The target is a SpoVT-AbrB domain-containing protein from the Asgard group.

Target sequence: MNKEQILRSTLNLNIIENHNLLYFNIPKEIVQKLALTANDLLEYDVRENLFFFRKKGSQSKPKKIQHNIFSGLQVERNVTRNNTVLRTNLPKEVAQPLAIKKGDKVEIIFDGKVIVGHKKL

Starting nanobody, numbered sequentially along the chain: QVQLVESGGGLVRTGGSLRLSCAASGSTLGIVTYKWYRQAPGLQREWIATIYFNGRIQYASSVEGRFTGSRENEETVYLYLNNLEPEDTAVYYCEVFTFADYEDYWGQGTQVTVSS

A model of the two together, with the target as the first chain:
């Protein structure tokens, strides 16, 4: 069994602003583990004081027909290339409920598939 | 698919204490959040505590100071019930939310009965 699939990584994101939109550079560990490339889609949601995102289409099975009452929000953003790094938007639908602004530090936990994050105080 | 089993309920006198356990099994959980609820006969289910993946715990005001949550590992959480009163009599439920599946899973509950 590959031990790397069990380990979590704690990482920090710096929130950048460009043209009144928020962005962050995607850590190389996440890029490599998820095999991210430009134009891949990341899907986001907010749950309480946390947000999460994952690579769209990485699930092995469709969800069952069950009511998922957490959120009706369908927020997706492209991965883009900025020079040698991959970057993506932090959607307003995530940033506003969590009061995340440019220059804030965001701590994320990455388990090899999903990223869950929160604003550092 | 995740299965939850609560345990540790029982009969206790007023002022007594119990430790409830919630054990998750069935698949790799990944990042999860646990919640405790209780439901007394004839009443709506009441949120008691949330145990976040980062160790932070939030309590309902009705139990703060008397109940303490803890997280042993990703598969096991506890709820310590102290200074129990007859009004705490209920079935106590554990819920786990998995970010990997974006799904909630529930246990069948464990009965706590507090006698005078």
């Amino acid at each position: 069994m590959n031990k790397e699939q069990i380990l979590r990584s704690t990482l920090n994101l710096n929130i950048i602003e460009n043209h009144n939109l928020l962005y962050f550079n995607i850590p190389k560990e996440i890029v490599q583990k998820l095999a991210l490339t430009a134009n891949d889609l990341l899907e986001y949601d907010v749950r309480e004081n946390l947000f999460f995102f994952r690579k769209k289409g990485s699930q092995s099975k469709p969800k069952k027909i069950q009511h998922n009452i957490f959120s009706g929000l369908q927020v997706e953003r492209n991965v883009t290339r900025n020079n040698t790094v991959l970057r993506t938007n932090l959607p307003k639908e995530v940033a506003q409920p969590l009061a995340i602004k440019k220059g804030d530090k965001v701590e994320i936990i990455f388990d090899g598939k999903v990223i869950v994050g929160h604003k550092k105080l | 698919q995740v299965q939850l089993v609560e345990s540790g309920g029982g009969l206790v006198r007023t002022g007594g204490s119990l430790r409830l356990s919630c054990a998750a099994s069935g698949s790799t959980l990944g990042i999860v959040t646990y919640k405790w609820y209780r439901q007394a006969p004839g009443l709506q289910r009441e949120w008691i505590a949330t145990i976040y993946f980062n160790g932070r715990i939030q309590y309902a005001s009705s139990v703060e100071g008397r109940f303490t949550g803890s997280r042993e590992n990703e598969e096991t959480v506890y709820l310590y019930l102290n200074n129990l009163e007859p009004e705490d009599t209920a079935v106590y439920y554990c819920e786990v939310f998995t970010f990997a599946d974006y799904e909630d899973y529930w246990g069948q509950g464990t009965q706590v009965t507090v006698s005078s």

Nothing here is measured in a laboratory: every structure and outcome is a computer prediction.

## Mutant 1

Should the binder carry Tyr52→Leu and Asp104→Gln, its predicted affinity holds roughly steady. In CDR2, Tyr52 rests against the target's Leu50, which the smaller leucine only grazes. In CDR3, the neutral glutamine gives up the salt bridge between Asp104 and the target's Arg47. Neither contact seems essential in this pose, but nothing is gained, so the starting design remains the incumbent, the best design so far.

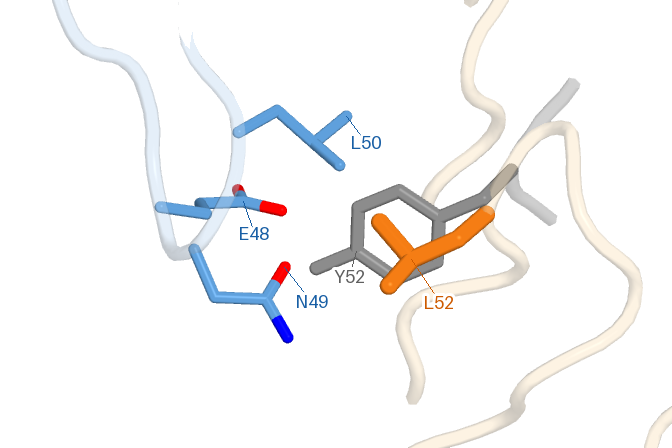
Tyr52→Leu beside the target's Glu48, Asn49 and Leu50, with the old side chain gray, the new one orange and target residues blue. Dashes in these pictures mark polar contacts in a single prediction; a bond that most other predictions lack is treated as absent in the text.

## Mutant 2

With the incumbent as the baseline, Tyr52→Phe, Phe97→Val and Tyr102→Gly lower predicted affinity. In the incumbent's CDR3, Phe97 lies against the target's Arg47, while Tyr102 hydrogen-bonds to the target's Asp45 and touches its Phe52 and Phe70. Removing both rings probably costs more than removing the hydroxyl at position 52, although the mutant has no reliable pose to confirm this.

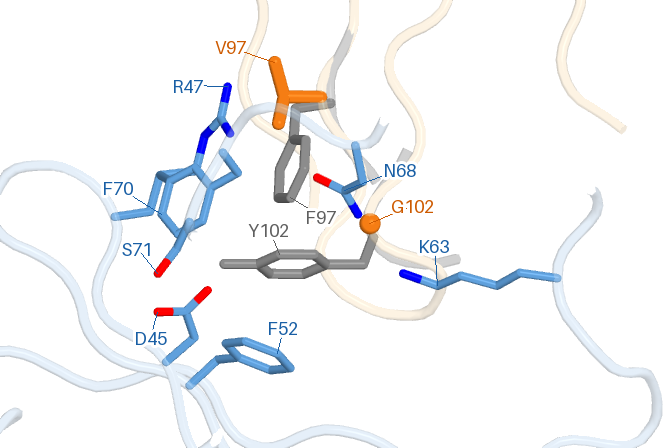
Tyr102→Gly and Phe97→Val, overlaid on the incumbent's pose near the target's Asp45, Arg47, Phe52 and Phe70.

## Mutant 3

Predicted binding after Ile31→Tyr and Arg56→Lys is reduced. Ile31, in CDR1, sits against the target's Ile109, Asp111 and Val116, whereas Arg56, in CDR2, only brushes the target's Asn49. A long, polar-tipped ring may fit poorly where the compact isoleucine sits. The second mutation keeps its charge and looks milder, but the mutant's placement is too uncertain to apportion blame.

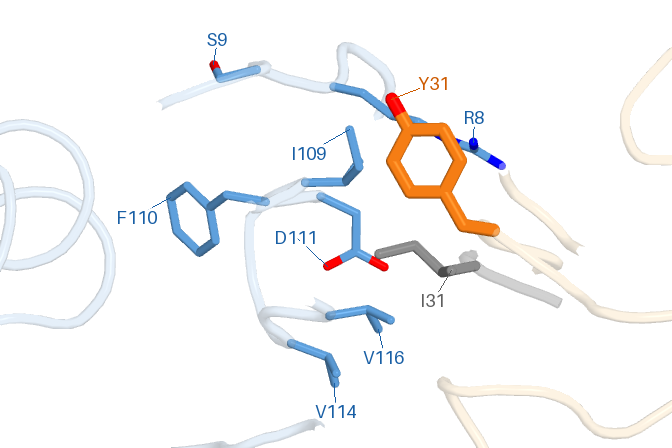
Ile31→Tyr, overlaid on the incumbent's pose near the target's Ile109, Asp111 and Val116.

## Mutant 4

The pair Ile31→Val and Phe99→Tyr is expected to weaken the interaction. Phe99, in CDR3, covers a hydrophobic patch formed by Leu50, Phe52 and Val116 on the target's strands. Tyrosine could push a hydroxyl into this patch without a hydrogen-bonding partner, while valine offers less surface than Ile31. No dependable pose emerges to distinguish these possibilities.

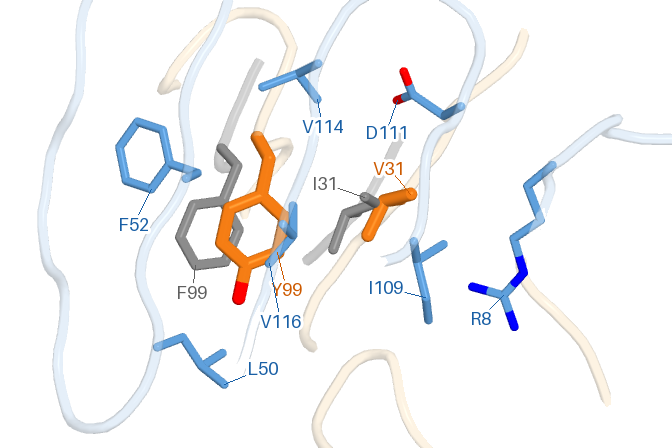
Phe99→Tyr and Ile31→Val with the target's Leu50, Phe52, Ile109 and Val116.

## Mutant 5

The modelled effect of Ile31→Met and Phe97→Tyr on target engagement is a decline. Methionine replaces a branched side chain with a flexible one beside the target's Ile109, and tyrosine adds a hydroxyl to the ring that meets the target's Arg47. The complex is again poorly defined. Larger, smaller and more flexible replacements for Ile31 have all lost ground, suggesting a close fit in this pose, although none is tested alone.

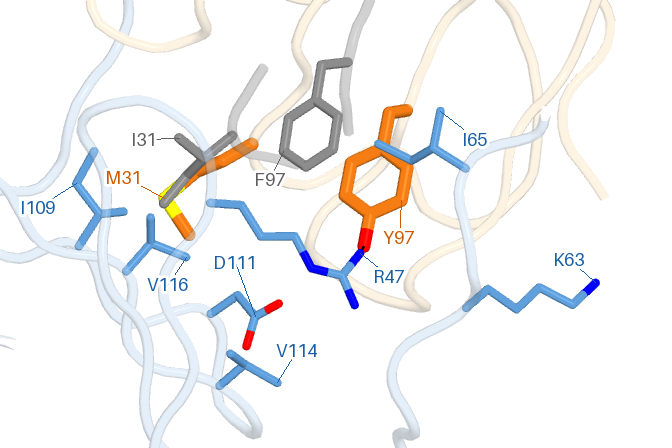
Ile31→Met and Phe97→Tyr with the target's Arg47, Ile109, Asp111 and Val116.

## Mutant 6

In the prediction, Leu29→Ser and Thr33→Met appear to boost binding. Both lie in CDR1. Leu29 has no lasting contact, whereas Ser29 touches the target's Lys3 and hydrogen-bonds through its backbone to the target's Arg8. Thr33 scarcely reaches the target's Leu50, but the longer methionine lies across both Leu50 and Glu48.

The binder also shifts. Its Val32 now meets the target's Leu50 and Val116, and its Tyr52 meets Asn49. Meanwhile, binder Gly30 loses a backbone bond to Arg8, and Ile31 leaves Ile109 and Asp111. The gain may reflect this reseating as much as either side chain. Both mutations are carried forward in the new incumbent.

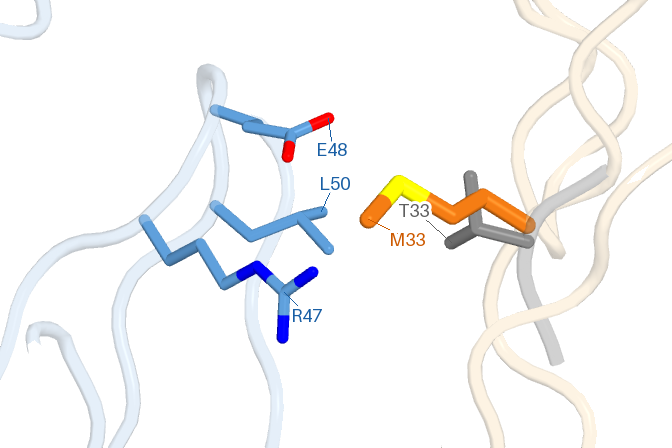
Thr33→Met beside the target's Arg47, Glu48 and Leu50, with the earlier binder overlaid on the mutant's pose.

## Mutant 7

Should the binder carry Thr28→Val, Lys35→Arg and Phe99→Trp, its predicted affinity falls sharply. Thr28 is peripheral, just skimming the target's Arg8, but Lys35 forms a salt bridge with the target's Glu48, and Phe99 now nestles against its Ile109, Asp111 and Val116. Tryptophan may be too large there, and arginine may alter the salt bridge's geometry. Without a reliable pose, both explanations remain conjecture.

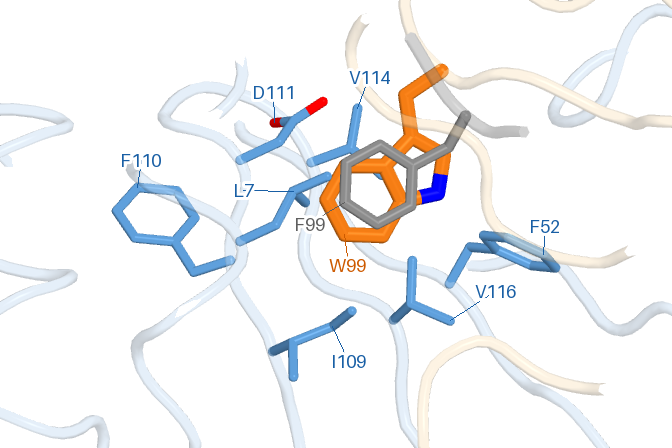
Phe99→Trp among the target's Phe52, Ile109, Asp111, Val114 and Val116.

## Mutant 8

Against the incumbent, Phe99→Gly and Tyr102→Val greatly lower predicted affinity. Glycine removes the side chain that covers the target's Ile109 and Val116, and may loosen CDR3. Valine shortens the residue that reaches the target's Lys63, Ile69 and Val114. The mutant finds no convincing placement, plausibly because so much nonpolar surface disappears at once.

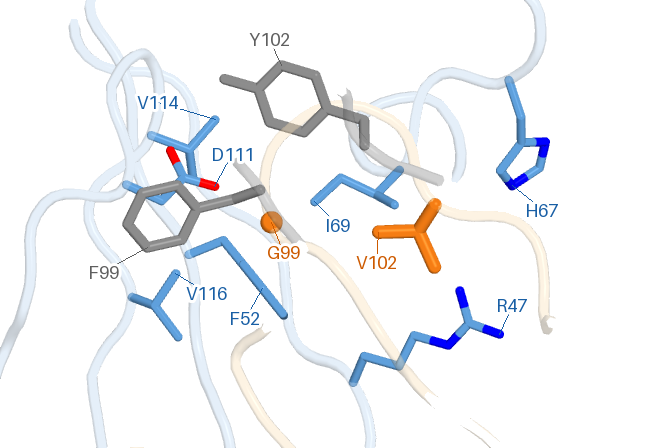
Phe99→Gly and Tyr102→Val near the target's Phe52, Ile69, Val114 and Val116.

## Mutant 9

Predicted binding after Thr28→Val and Tyr52→Ser is much reduced, and the pose is uncertain. In the incumbent, binder Tyr52 hydrogen-bonds to the target's Asn49 and also leans on Leu50 and His118. Serine keeps a hydroxyl but lacks the ring's reach and area. Leucine is tolerated here in mutant 1, but that is before the shift gives Tyr52 more to do. Thr28→Val may also contribute, since it appears in mutant 7 too.

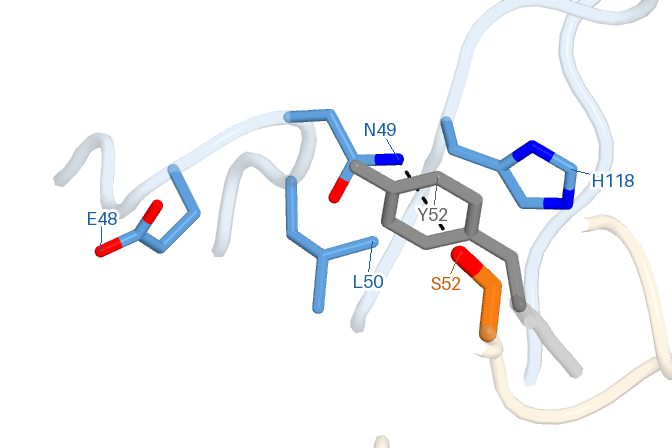
Tyr52→Ser beside the target's Glu48, Asn49, Leu50 and His118.

## Mutant 10

The pair Tyr52→Thr and Phe53→Ala is expected to weaken the interaction severely. Phe53, in CDR2, is deeply engaged with the target's strands, touching Leu50, Glu107 through Ile109, and Val116 through His118. Alanine cannot fill that space, and threonine cannot replace the neighboring tyrosine ring. Losing both probably removes a central anchor, consistent with the absence of a well-defined complex.

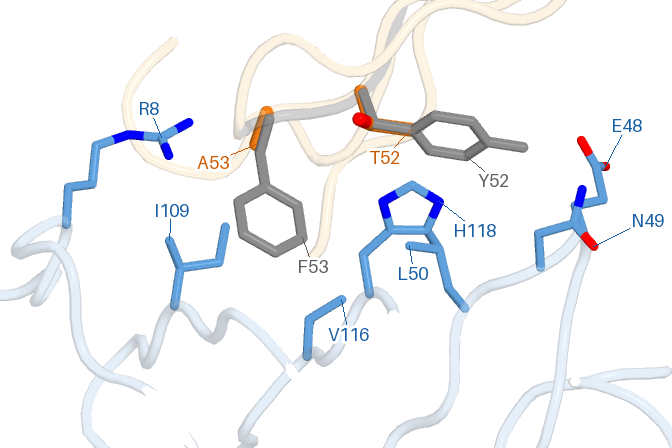
Phe53→Ala and Tyr52→Thr, overlaid on the incumbent's pose near the target's Asn49, Leu50, Ile109, Val116 and His118.

## Mutant 11

The modelled effect of Val32→Leu and Phe53→Tyr on target engagement is a decline. Leu32 keeps valine's contacts with the target's Leu50 and Val116. Tyr53 gains a hydrogen bond to the target's His118, but otherwise retains only Ile109 from phenylalanine's broad footprint. Binder Met33 also loses Leu50, and binder Tyr52 loses His118. The added hydroxyl, the bulkier leucine or both may keep the ring from seating fully, a cost that the new hydrogen bond apparently does not repay.

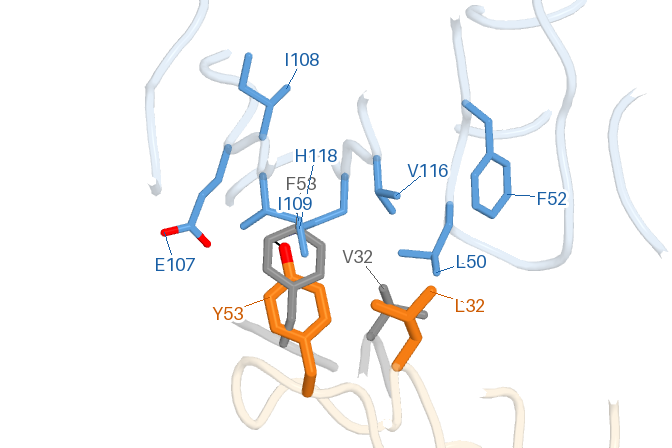
Phe53→Tyr and Val32→Leu with the target's Leu50, Ile109, Val116 and His118.

## Mutant 12

In the prediction, Asn54→Ser, Arg56→Gln and Phe99→Val appear to improve binding. In CDR2, Ser54 keeps asparagine's hydrogen bonds to the target's Glu107 and His118 and settles against the histidine. Arg56 simply rests on the target's His118 and Leu121. Gln56 does so too, but also touches Lys120 and hydrogen-bonds to the backbone of Lys119 and Leu121. A neutral amide may suit this lysine-rich end of the target better than a positive charge.

Val99 retains only the contact with the target's Asp111, and binder Val32 and Phe53 lose Leu50. The CDR2 gains may outweigh these losses, though no mutation is isolated. All three enter the new incumbent.

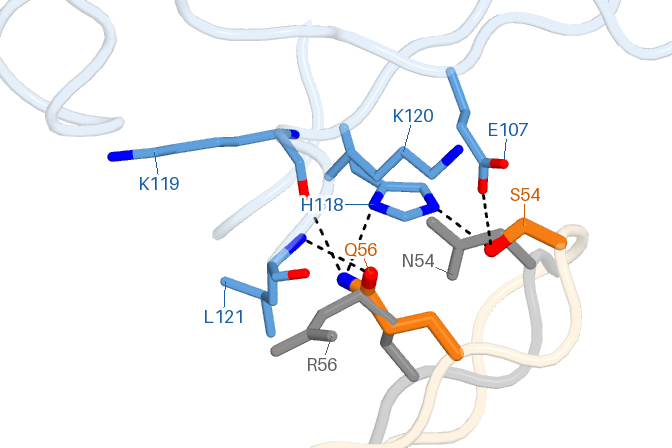
Arg56→Gln and Asn54→Ser with the target's Glu107, His118, Lys119, Lys120 and Leu121.

## Mutant 13

Should the binder carry Gln56→Glu and Glu103→Arg, its predicted affinity stays about level. Glu56 gives up the bonds to the target's backbone but finds new ones to the target's Asn49 and His118 as the pose shifts. In CDR3, Glu103 only brushes the target's Gln66 and His67, and Arg103 makes no persistent contact. One set of polar contacts seems to substitute for another, and the incumbent stays.

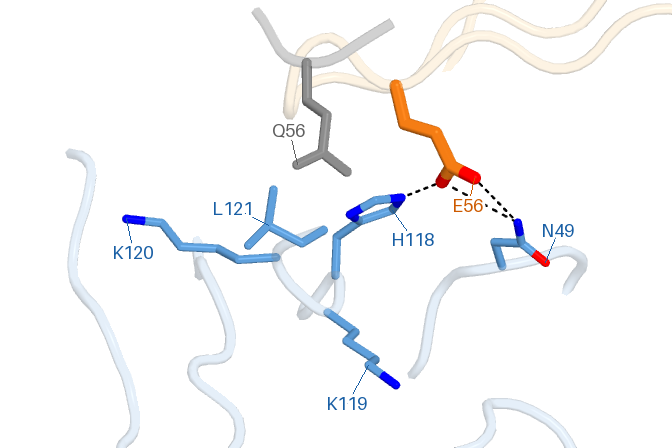
Gln56→Glu near the target's Asn49, His118, Lys119 and Leu121.

## Mutant 14

With the incumbent as the baseline, Gln56→Glu, Gln58→Glu and Glu103→Arg lower predicted affinity steeply. The only difference from mutant 13 is Glu58, in CDR2, which hydrogen-bonds to the target's Asn49 where glutamine hardly reaches it. Glu56 now rests on the target's His118 and Leu121 without hydrogen bonds, and Arg103 still has no partner. The two nearby carboxylates may repel each other or compete for Asn49.

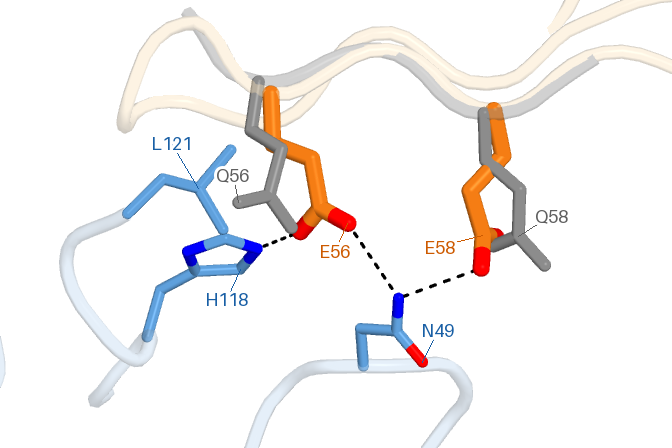
Gln56→Glu and Gln58→Glu near the target's Asn49, His118 and Leu121, with the earlier binder overlaid on the mutant's pose.

## Mutant 15

Predicted binding after Gln58→Glu and Ala100→Ser is improved. Glu58 again hydrogen-bonds to the target's Asn49, this time beside a neutral Gln56, which supports the idea that the paired acids cause the trouble in mutant 14. In CDR3, Ser100 lightly touches the target's Asp111, where alanine has no regular contact.

The pose shifts, returning binder Val32 to the target's Leu50 and moving Met33 from Leu50 to Arg47. Binder Ser54 loses its bond to Glu107, Gln56 loses its bond to Leu121, and Lys35 comes near the like-charged Arg47. Given these trades, the gain cannot be assigned to one mutation. Both join the incumbent.

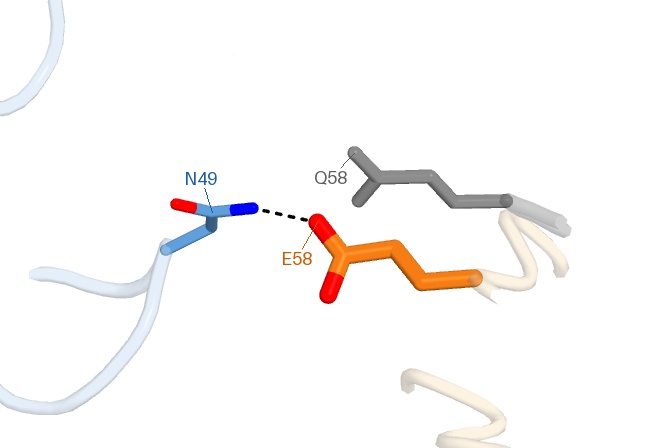
Gln58→Glu beside the target's Asn49.

## Mutant 16

The pair Gly30→Lys and Gln56→His is expected to weaken the interaction greatly. Lys30 reaches the target's Asp111, which glycine does not, but forms no salt bridge. His56 still touches the target's His118 and Leu121 but loses the bond to the Lys119 backbone. Elsewhere, binder Val99 leaves the target's Val114, and Tyr102 loses a hydrogen bond to the target's Arg54. These losses only partly explain so large a drop, and replacing the flexible glycine may also strain CDR1.

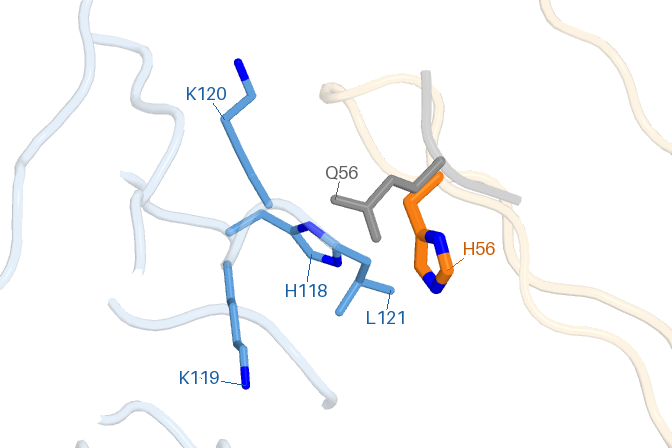
Gln56→His with the target's His118, Lys119, Lys120 and Leu121.

## Mutant 17

The modelled effect of Ser29→Ala and Asp104→Pro on target engagement is a decline. Ser29 by now only grazes the target's Glu4, and Ala29 gains a backbone hydrogen bond to the target's Arg8. Proline, however, abolishes the salt bridge to the target's Arg47, and binder Met33 and Phe97 also lose that arginine. Since mutant 1 tolerates losing the salt bridge, the cost here may come from proline reshaping CDR3, or from Arg47 mattering more in this pose.

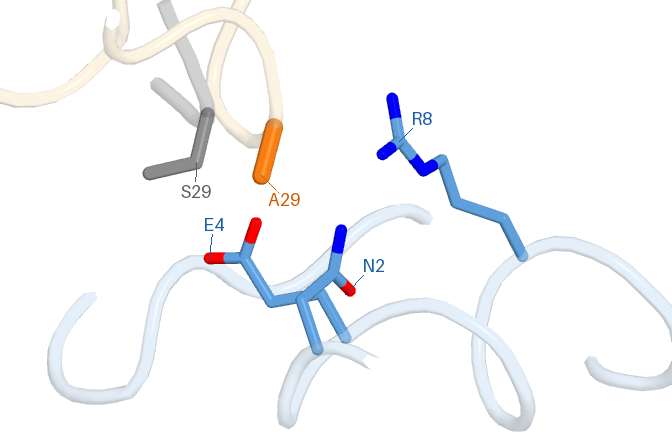
Ser29→Ala near the target's Asn2, Glu4 and Arg8.

## The resulting design

Mutant 15 is the best overall, with a confidently modelled interface and far better predicted binding than the starting nanobody. It carries Leu29→Ser, Thr33→Met, Asn54→Ser, Arg56→Gln, Gln58→Glu, Phe99→Val and Ala100→Ser.

Its sequence is: QVQLVESGGGLVRTGGSLRLSCAASGSTSGIVMYKWYRQAPGLQREWIATIYFSGQIEYASSVEGRFTGSRENEETVYLYLNNLEPEDTAVYYCEVFTVSDYEDYWGQGTQVTVSS

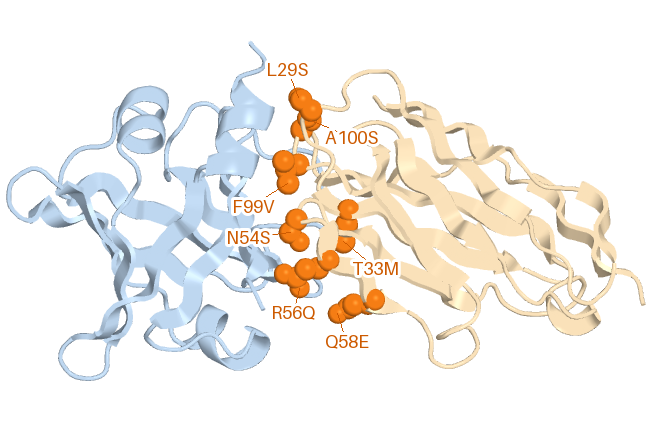
The whole final complex, with the target pale blue, the binder pale orange and side chains that differ from the start shown as orange spheres.

## What the target wants

The predictions favor nonpolar cover for the target's strands. Binder Phe53 is the centerpiece, lying among the target's Leu50, Ile109, Val116 and His118, with binder Tyr52 and Val32 alongside. In CDR3, aromatic residues at 97 and 102 and a compact valine at 99 extend the cover to the target's Phe52, Ile69, Phe70 and Val114. Methionine at binder position 33 supplies the reach to the target's Arg47 and Glu48.

Around this core, they favor matched polar partners: a small hydrogen-bonding residue at binder position 54 for the target's His118, glutamine at 56 for the Lys119 backbone, and glutamate at 58 for Asn49. Salt bridges persist from binder Lys35 to the target's Glu48, from Asp104 to Arg47, and from framework Glu74 to the helical Arg8.

They disfavor stripping the binder's rings at 52, 53, 97 or 102, adding bulk at 32 and 53 together, and placing acids at both 56 and 58. Tyrosine, tryptophan or glycine at 99, lysine at 30 with histidine at 56, and proline at 104 also appear only in poorer mutants. Because mutations are tested in groups, these preferences are firmer for the combinations than for any single residue.